The target is the Retrotransposon Copia-like N-terminal domain-containing protein from Fagus sylvatica.

Target sequence: MAFESLSKQIIASITNSSLDDPPLSSPYYLHASDNSSLMLVNQPFTGDNFHSWFRSMAMGLTIKNKLEFVDGSIGPPKEGITSPLYPLWNRCNIVVNTWILNCVSKEIHAIVLYKPTTHEIWTILREKILSQ

Starting minibinder sequence: SKRETLERLLRELISLNRGRKFYADQLDAIARSGGRVSPEERRRAAAAWEKSRVAVKRKAAEAQRVLDEL

This is the structural model for those sequences.
Amino acid sequence: MAFESLSKQIIASITNSSLDDPPLSSPYYLHASDNSSLMLVNQPFTGDNFHSWFRSMAMGLTIKNKLEFVDGSIGPPKEGITSPLYPLWNRCNIVVNTWILNCVSKEIHAIVLYKPTTHEIWTILREKILSQ
Amino acid sequence: SKRETLERLLRELISLNRGRKFYADQLDAIARSGGRVSPEERRRAAAAWEKSRVAVKRKAAEAQRVLDEL
């Protein structure tokens, strides 16, 4: 009884909500202002402005400490959805996907909407630059 | 015994969490440094914290499963 109660308290104290909050310098940290409506680039991507758009988006992502999700440095956890890291990765992947989608034309939005990772979206957009 | 197993898991959990706190403190110090730590060093510290957090969560789940069987 006392041992089981103490064991429960130890586990609970270690797994409290602060375990789920990454440190401020972590790429997994999300500020309260990092919501889905954020506009990192003022002008949507068009064919004529792609290089300036791409650079502006990369700078915005760097300021938000999220560039690593698009450049391939941070991918989905290898263990998949059962990984304790997966919820942290997934919320960042979704937020960054949304920020990119907010700043592209409707046509590009349709092409990349269903890609599962922001790295895949970023790769497609980069390839469009190189093919032009 | 299950009690002995739980005691071992709890000791391991406490030790892993001490390591996680160390890496979290390291990242907070990097944030306060005003950019004096290279991006590569910051990424390594973040990865160490992430690995330690995963280890703590896994051990806690393991301990919880044994506790539930008591």

All structures and binding effects here are computed rather than measured, so they may be mistaken.

On a quick pass, the binder replacement A31->G seems neutral for predicted binding. In the binder's first helix, A31 only grazes target S25, and glycine does the same. Nearby, binder L27 and D28 pick up contacts with the target loop from P23 to S26, to no net benefit. The starting design remains the running best.

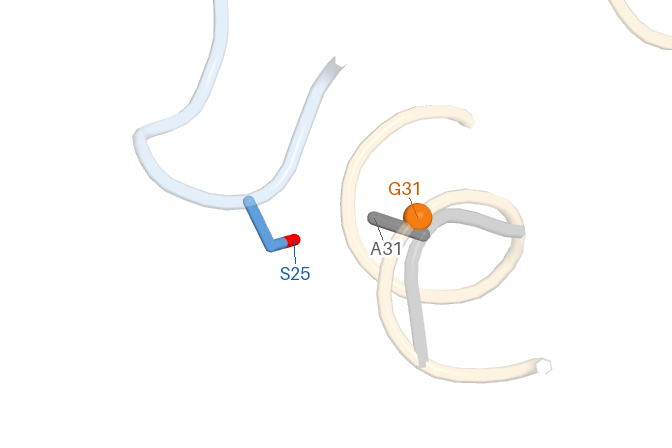
A31->G near target S25, with the old binder laid onto the new pose, the old side chain in gray, the new residue in orange and the target in blue. Here and below, any dashes link polar atoms that lie close in one sampled model; the text counts only contacts that most of the models share.

The W49->Y variant is predicted to leave the binder about as able to bind the target. On the second helix, tryptophan lies against target P22, P23 and L88, while the smaller tyrosine keeps only P23. Binder R53 also loses its salt bridge to target D20. The contacts do not explain why these losses cost so little, and W49 stays.

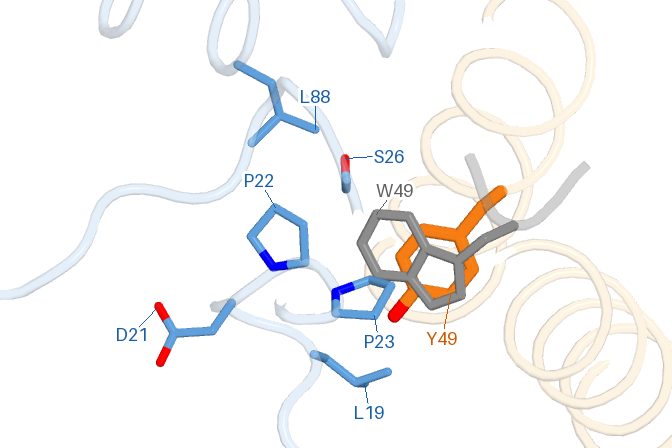
W49->Y among target P22, P23 and L88.

The expectation is that Q64->F with L67->F strengthens binding. Both sit near the end of the second helix. F64 rests on target I11, which glutamine hardly reached, and F67 keeps leucine's contacts with target E4, S7 and K8. Larger nonpolar faces may cover this target helix better, though neither replacement can be credited alone. The pair becomes part of the running best.

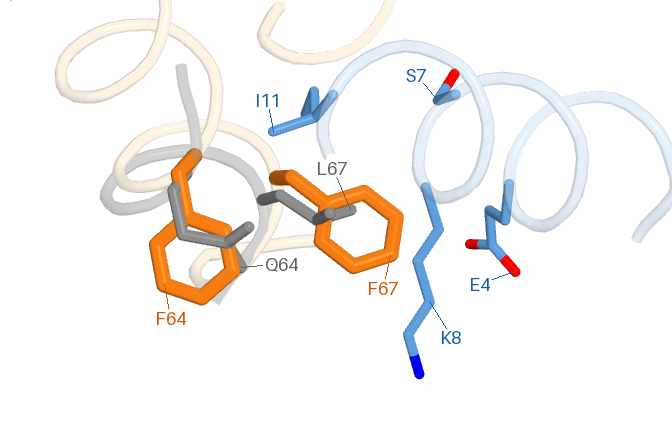
Q64->F and L67->F beside target E4, S7, K8 and I11.

For L27->V with A31->K, the predicted effect on binding is unfavorable. In the running best, binder L27 touches target P23 and S25, binder A31 touches target L24, and both hydrogen-bond through their backbones to S25. The variant has no reliable modelled placement, so its contacts are unknown. Valine's shorter reach or lysine's bulk could disturb the fit against this loop, and neither is kept.

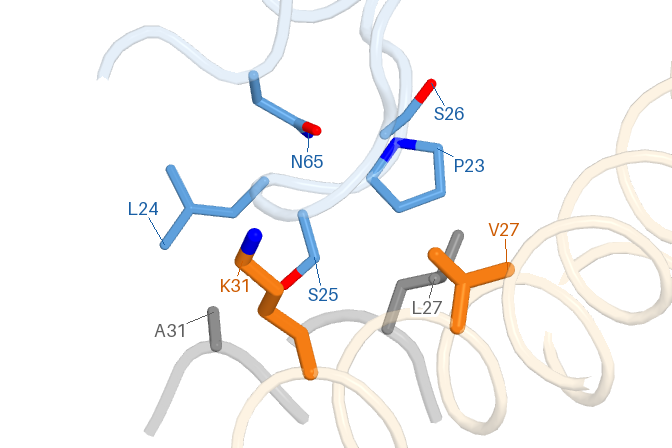
L27->V and A31->K with target P23, L24, S25 and S26.

Consider R20->P. Relative to the running best, predicted affinity is sharply lowered. Binder R20 lies against target L19, and with proline there the complex cannot be modelled with confidence. Proline lacks the backbone hydrogen needed for a helical hydrogen bond, so it probably distorts the first helix as well as removing a contact.

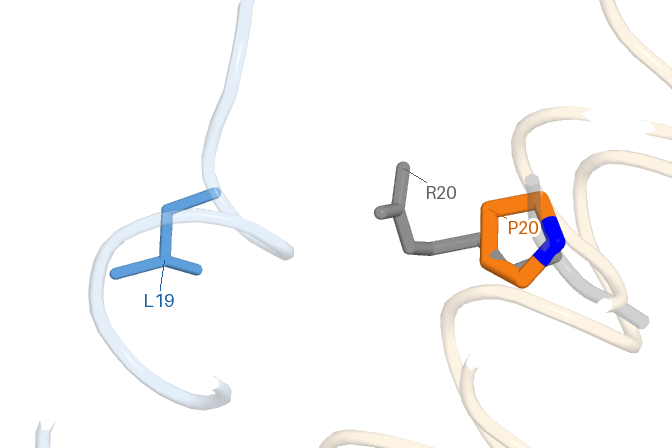
R20->P next to target L19.

At first look, L10->I seems to hurt predicted binding. Binder L10, on the first helix, meets target S7 and I11. Isoleucine keeps both and adds target I10, but binder A31 loses its hydrogen bond to target S25 and binder F67 leaves target S7. Branching close to the backbone may shift how the helix sits. An added contact need not mean a better fit, and leucine stays.

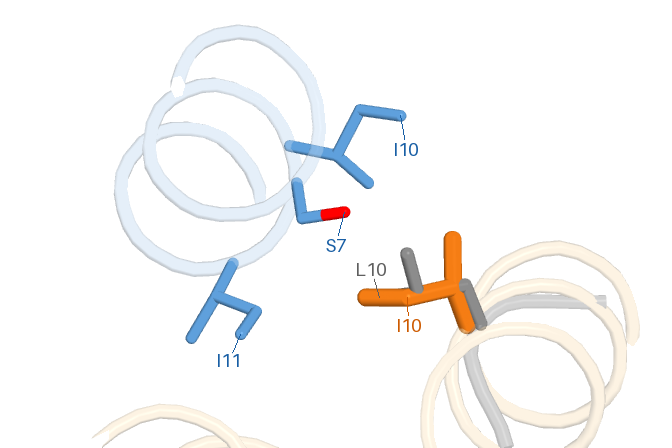
L10->I with target S7, I10 and I11.

The I14->Q variant is expected to leave the binder far less able to bind. Binder I14 makes a hydrophobic contact from the first helix to target I10, whereas the glutamine variant finds no dependable bound arrangement. A polar amide is probably a poor partner for this nonpolar surface, which cannot replace the hydrogen bonds it would make with water.

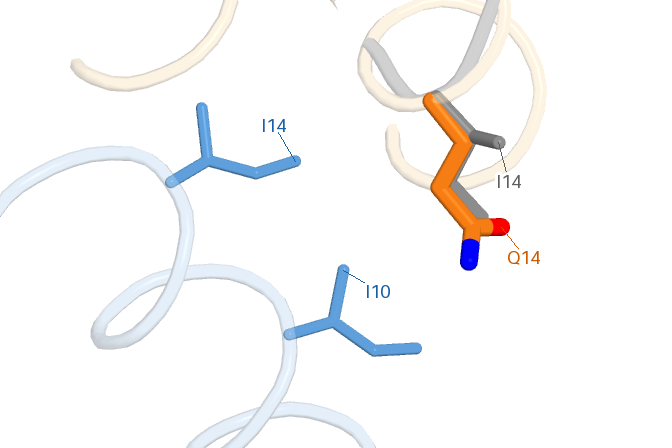
Binder I14->Q facing target I10 and I14.

The prediction is that A31->G with A46->L strengthens binding. On the second helix, A46 scarcely reaches target P27, while leucine settles against both P27 and Y28. G31 gives up alanine's contacts with target L24 and S25, and binder D28 now hydrogen-bonds to their backbone. Since A31->G alone was neutral in the starting design, leucine's nonpolar packing against the rings is the likelier cause. Both replacements enter the running best.

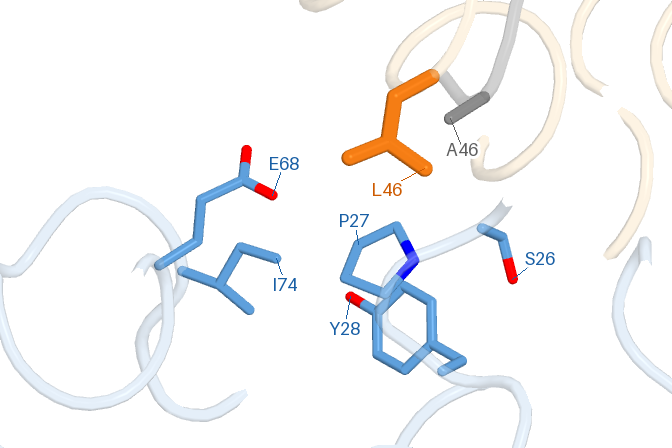
A46->L beside target P27 and Y28.

For S52->A, the computed effect on binding is strongly unfavorable. Binder S52, on the second helix, has no consistent contact with the target, yet the alanine variant cannot be placed reliably. The contacts do not explain this result, and serine stays.

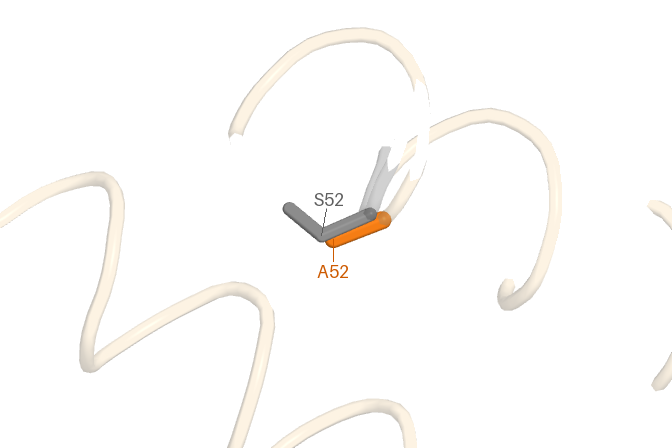
S52->A, with no target residue close enough to be drawn.

Take R53->V. Predicted affinity is neither clearly raised nor lowered against the running best. On the second helix, arginine hydrogen-bonds to the backbone of target L19 and leans on target L88. Valine touches target L85 instead, while binder R20 gains a hydrogen bond to target S17. The exchanges appear to balance, and valine is not carried forward.

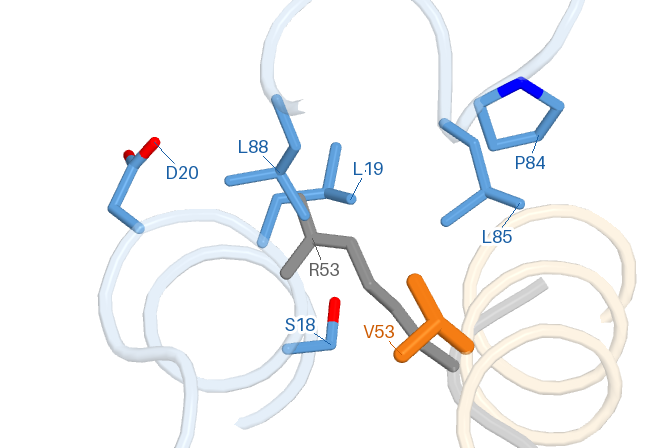
R53->V among target L19, D20, L85 and L88.

A quick reading of W49->Y with K57->L is that predicted binding suffers badly. Binder W49 covers target P22, P23 and Y28, and binder K57, further along the second helix, touches target P84. The variant yields no trustworthy complex. Tyrosine alone was tolerated in the starting design, which casts suspicion on leucine or the combination, although the surrounding binder has changed since then.

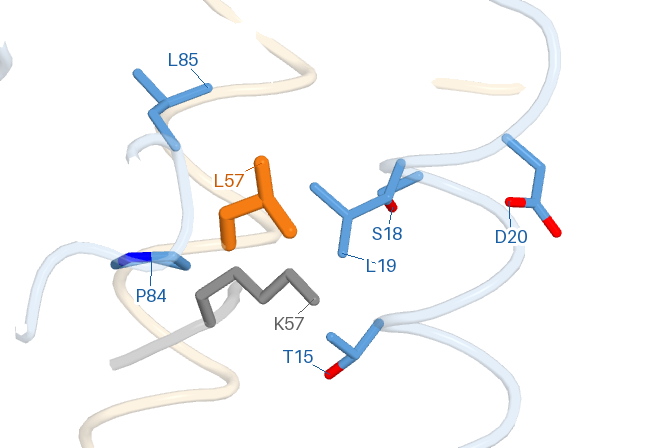
K57->L near target L19, D20 and P84.

The variant with L13->F and G31->L is predicted to bind much less well. On the first helix, L13 meets target I11 and I14, while phenylalanine meets target I10 and I14. L31 presses on target S25, which glycine only brushed. Meanwhile binder L10, N17 and V56 lose target I11, I14 and L19, respectively. Extra bulk at either site may push neighboring side chains off the target, and both replacements are dropped.

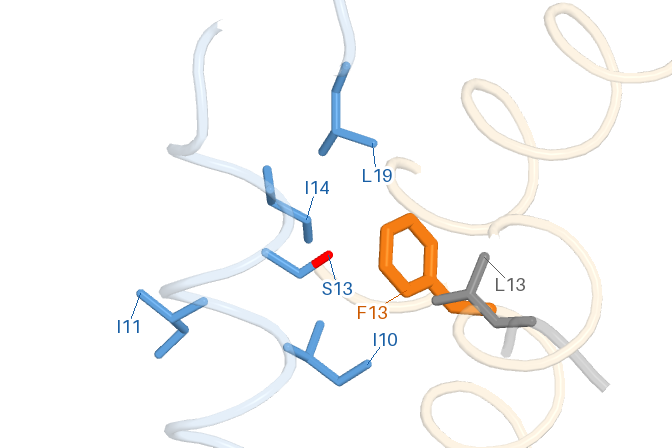
L13->F with target I10, I11 and I14.

Together, E7->K and E50->S are expected to weaken binding greatly. Early in the first helix, E7 lies against target F3. On the second, E50 hydrogen-bonds to target Y28 and touches both Y28 and L85. No convincing placement emerges for the variant. Serine may be too short to reach the tyrosine, but the charge reversal at binder position 7 could matter as much.

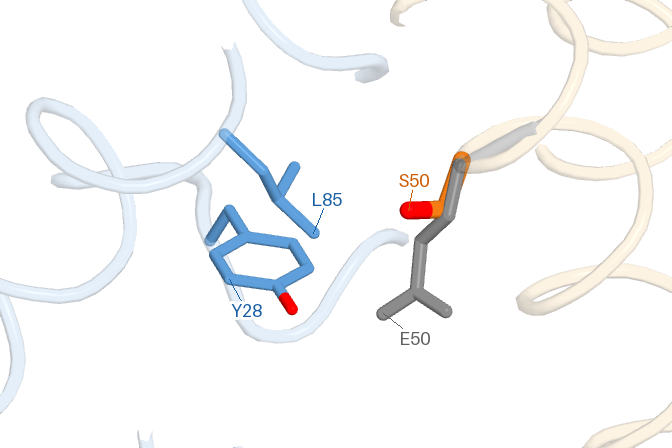
E50->S near target Y28 and L85, with the variant laid onto the earlier design's pose.

For L27->F with F64->G, the prediction is essentially no effect on binding. F27 extends leucine's contact with target P23 to S25 and S26. By now binder F64 only skims target I11, as does glycine, so there may be little to lose there. Wider loop coverage could also be offset by hydrogen bonds lost from binder R42 and R53. The running best is unchanged.

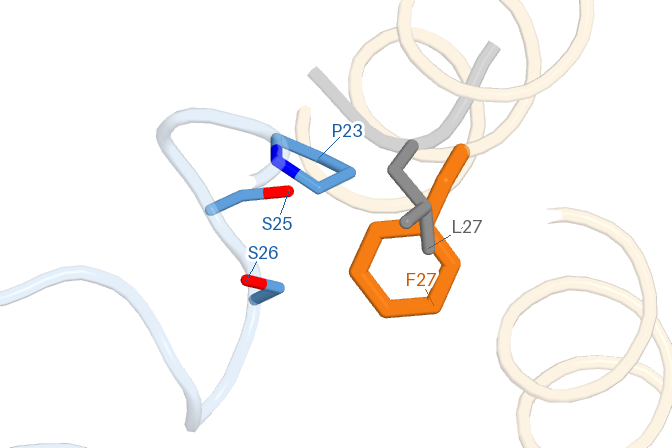
L27->F against target P23, S25 and S26.

Now consider K57->I with R58->N. Modelled affinity stays about level with the running best. I57 keeps lysine's contact with target P84 and adds target S18 and L19. N58 loses arginine's salt bridge to target E79 and most of its contact with P84. New packing may compensate for the lost charge pair, so a nonpolar residue at binder position 57 is not always harmful. Neither replacement is kept.

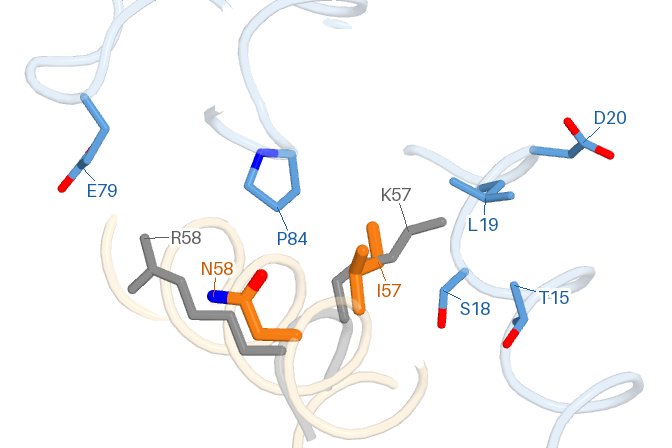
K57->I and R58->N with target S18, L19, E79 and P84.

On a quick pass, R42->Y seems to hurt predicted binding severely. From the second helix, arginine hydrogen-bonds to target N65 and forms a salt bridge with target E68. Tyrosine exchanges these for a hydrogen bond to the backbone of target S25. A neutral ring cannot supply the charge pairing, which suggests that this site prefers a long, positive side chain.

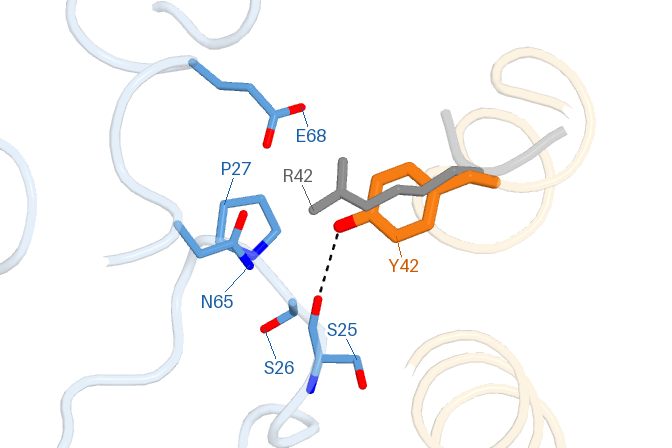
R42->Y among target S25, N65 and E68.

The R53->H variant is predicted to leave the binder far better able to bind. Histidine gives up arginine's contacts with target L19 and L88 and sits against target D20. Binder R20 then gains a salt bridge to that aspartate and hydrogen bonds to the backbone of target I14 and L19. This network plausibly explains the gain. Shortening the side chain seems insufficient, since valine was neutral here, so histidine's shape or polarity probably matters. H53 joins the running best.

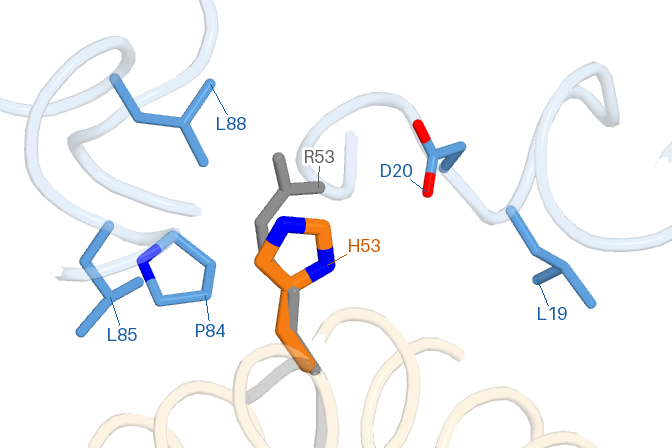
R53->H beside target L19, D20 and L88.

The forecast for A24->Y with A63->V is weaker binding. On the first helix, Y24 keeps alanine's contact with target P23 and adds target L19. On the second, V63 touches target I11 as alanine did. However, binder L10, L13 and W49 lose target I10, I11 and L88, respectively. The larger side chains may fit locally at the expense of packing elsewhere, and both alanines stay.

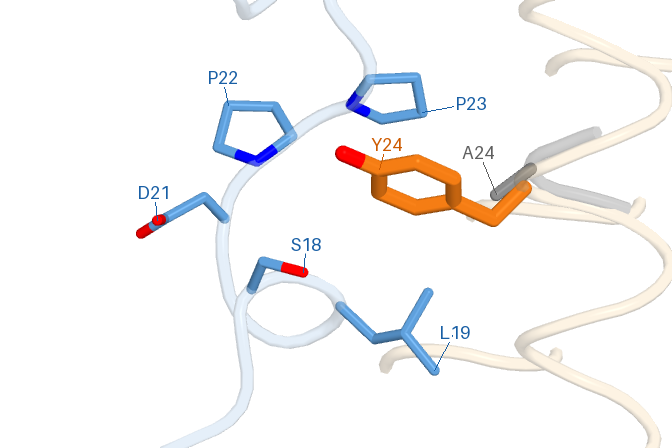
A24->Y near target L19 and P23.

For A24->L with R42->I, the computed effect on binding is highly unfavorable. Binder A24 sits against target P23 and binder R42 engages target N65 and E68, but the variant's bound position is too uncertain to read. Isoleucine cannot make arginine's polar contacts, which fits the result for R42->Y, although crowding by leucine may contribute too.

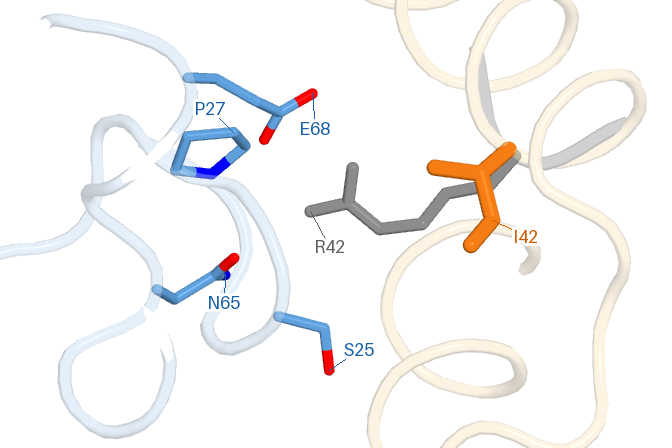
R42->I near target N65 and E68, with the variant laid onto the earlier design's pose.

The best design overall carries A31->G, A46->L, R53->H, Q64->F and L67->F, and is predicted to bind far better than the start, with a confidently modelled interface.

Final sequence: SKRETLERLLRELISLNRGRKFYADQLDAIGRSGGRVSPEERRRALAAWEKSHVAVKRKAAEAFRVFDEL

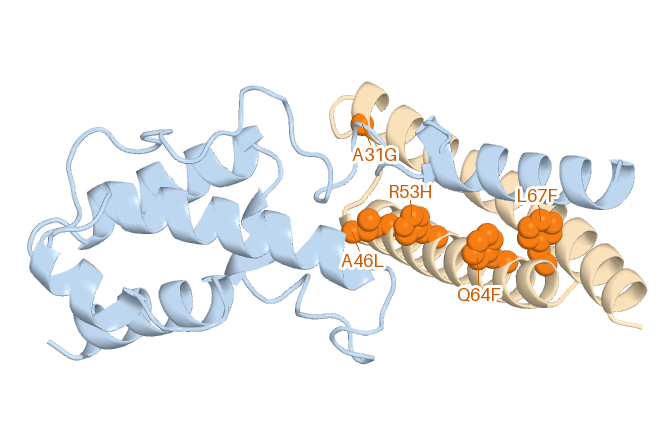
The whole final complex, with the target in pale blue, the binder in pale orange and the side chains that differ from the start as orange spheres.

Along the target helix bearing I10, I11 and I14, the predictions favor closely fitted nonpolar side chains at binder L10, L13 and I14, with a small A63 alongside. They also favor F64 and F67 as a pair, although only F67 keeps a steady contact in the final complex. Over the target loop from P22 to Y28, they favor leucine at binder position 46, an aromatic ring at 49, and the hydrogen-bonding carboxylates of D28 and E50. The target's acidic residues are best met by binder R42 at target E68, and by binder R20 together with H53 at target D20.

The predictions disfavor proline at binder position 20, isoleucine at 10, glutamine at 14, loss of the arginine at 42 and, for unclear reasons, alanine at 52. Added bulk at binder positions 13, 24, 31 and 63 also looks risky, though that evidence comes only from paired replacements. Overall, they favor new contacts that leave the binder's existing hydrophobic packing largely in place.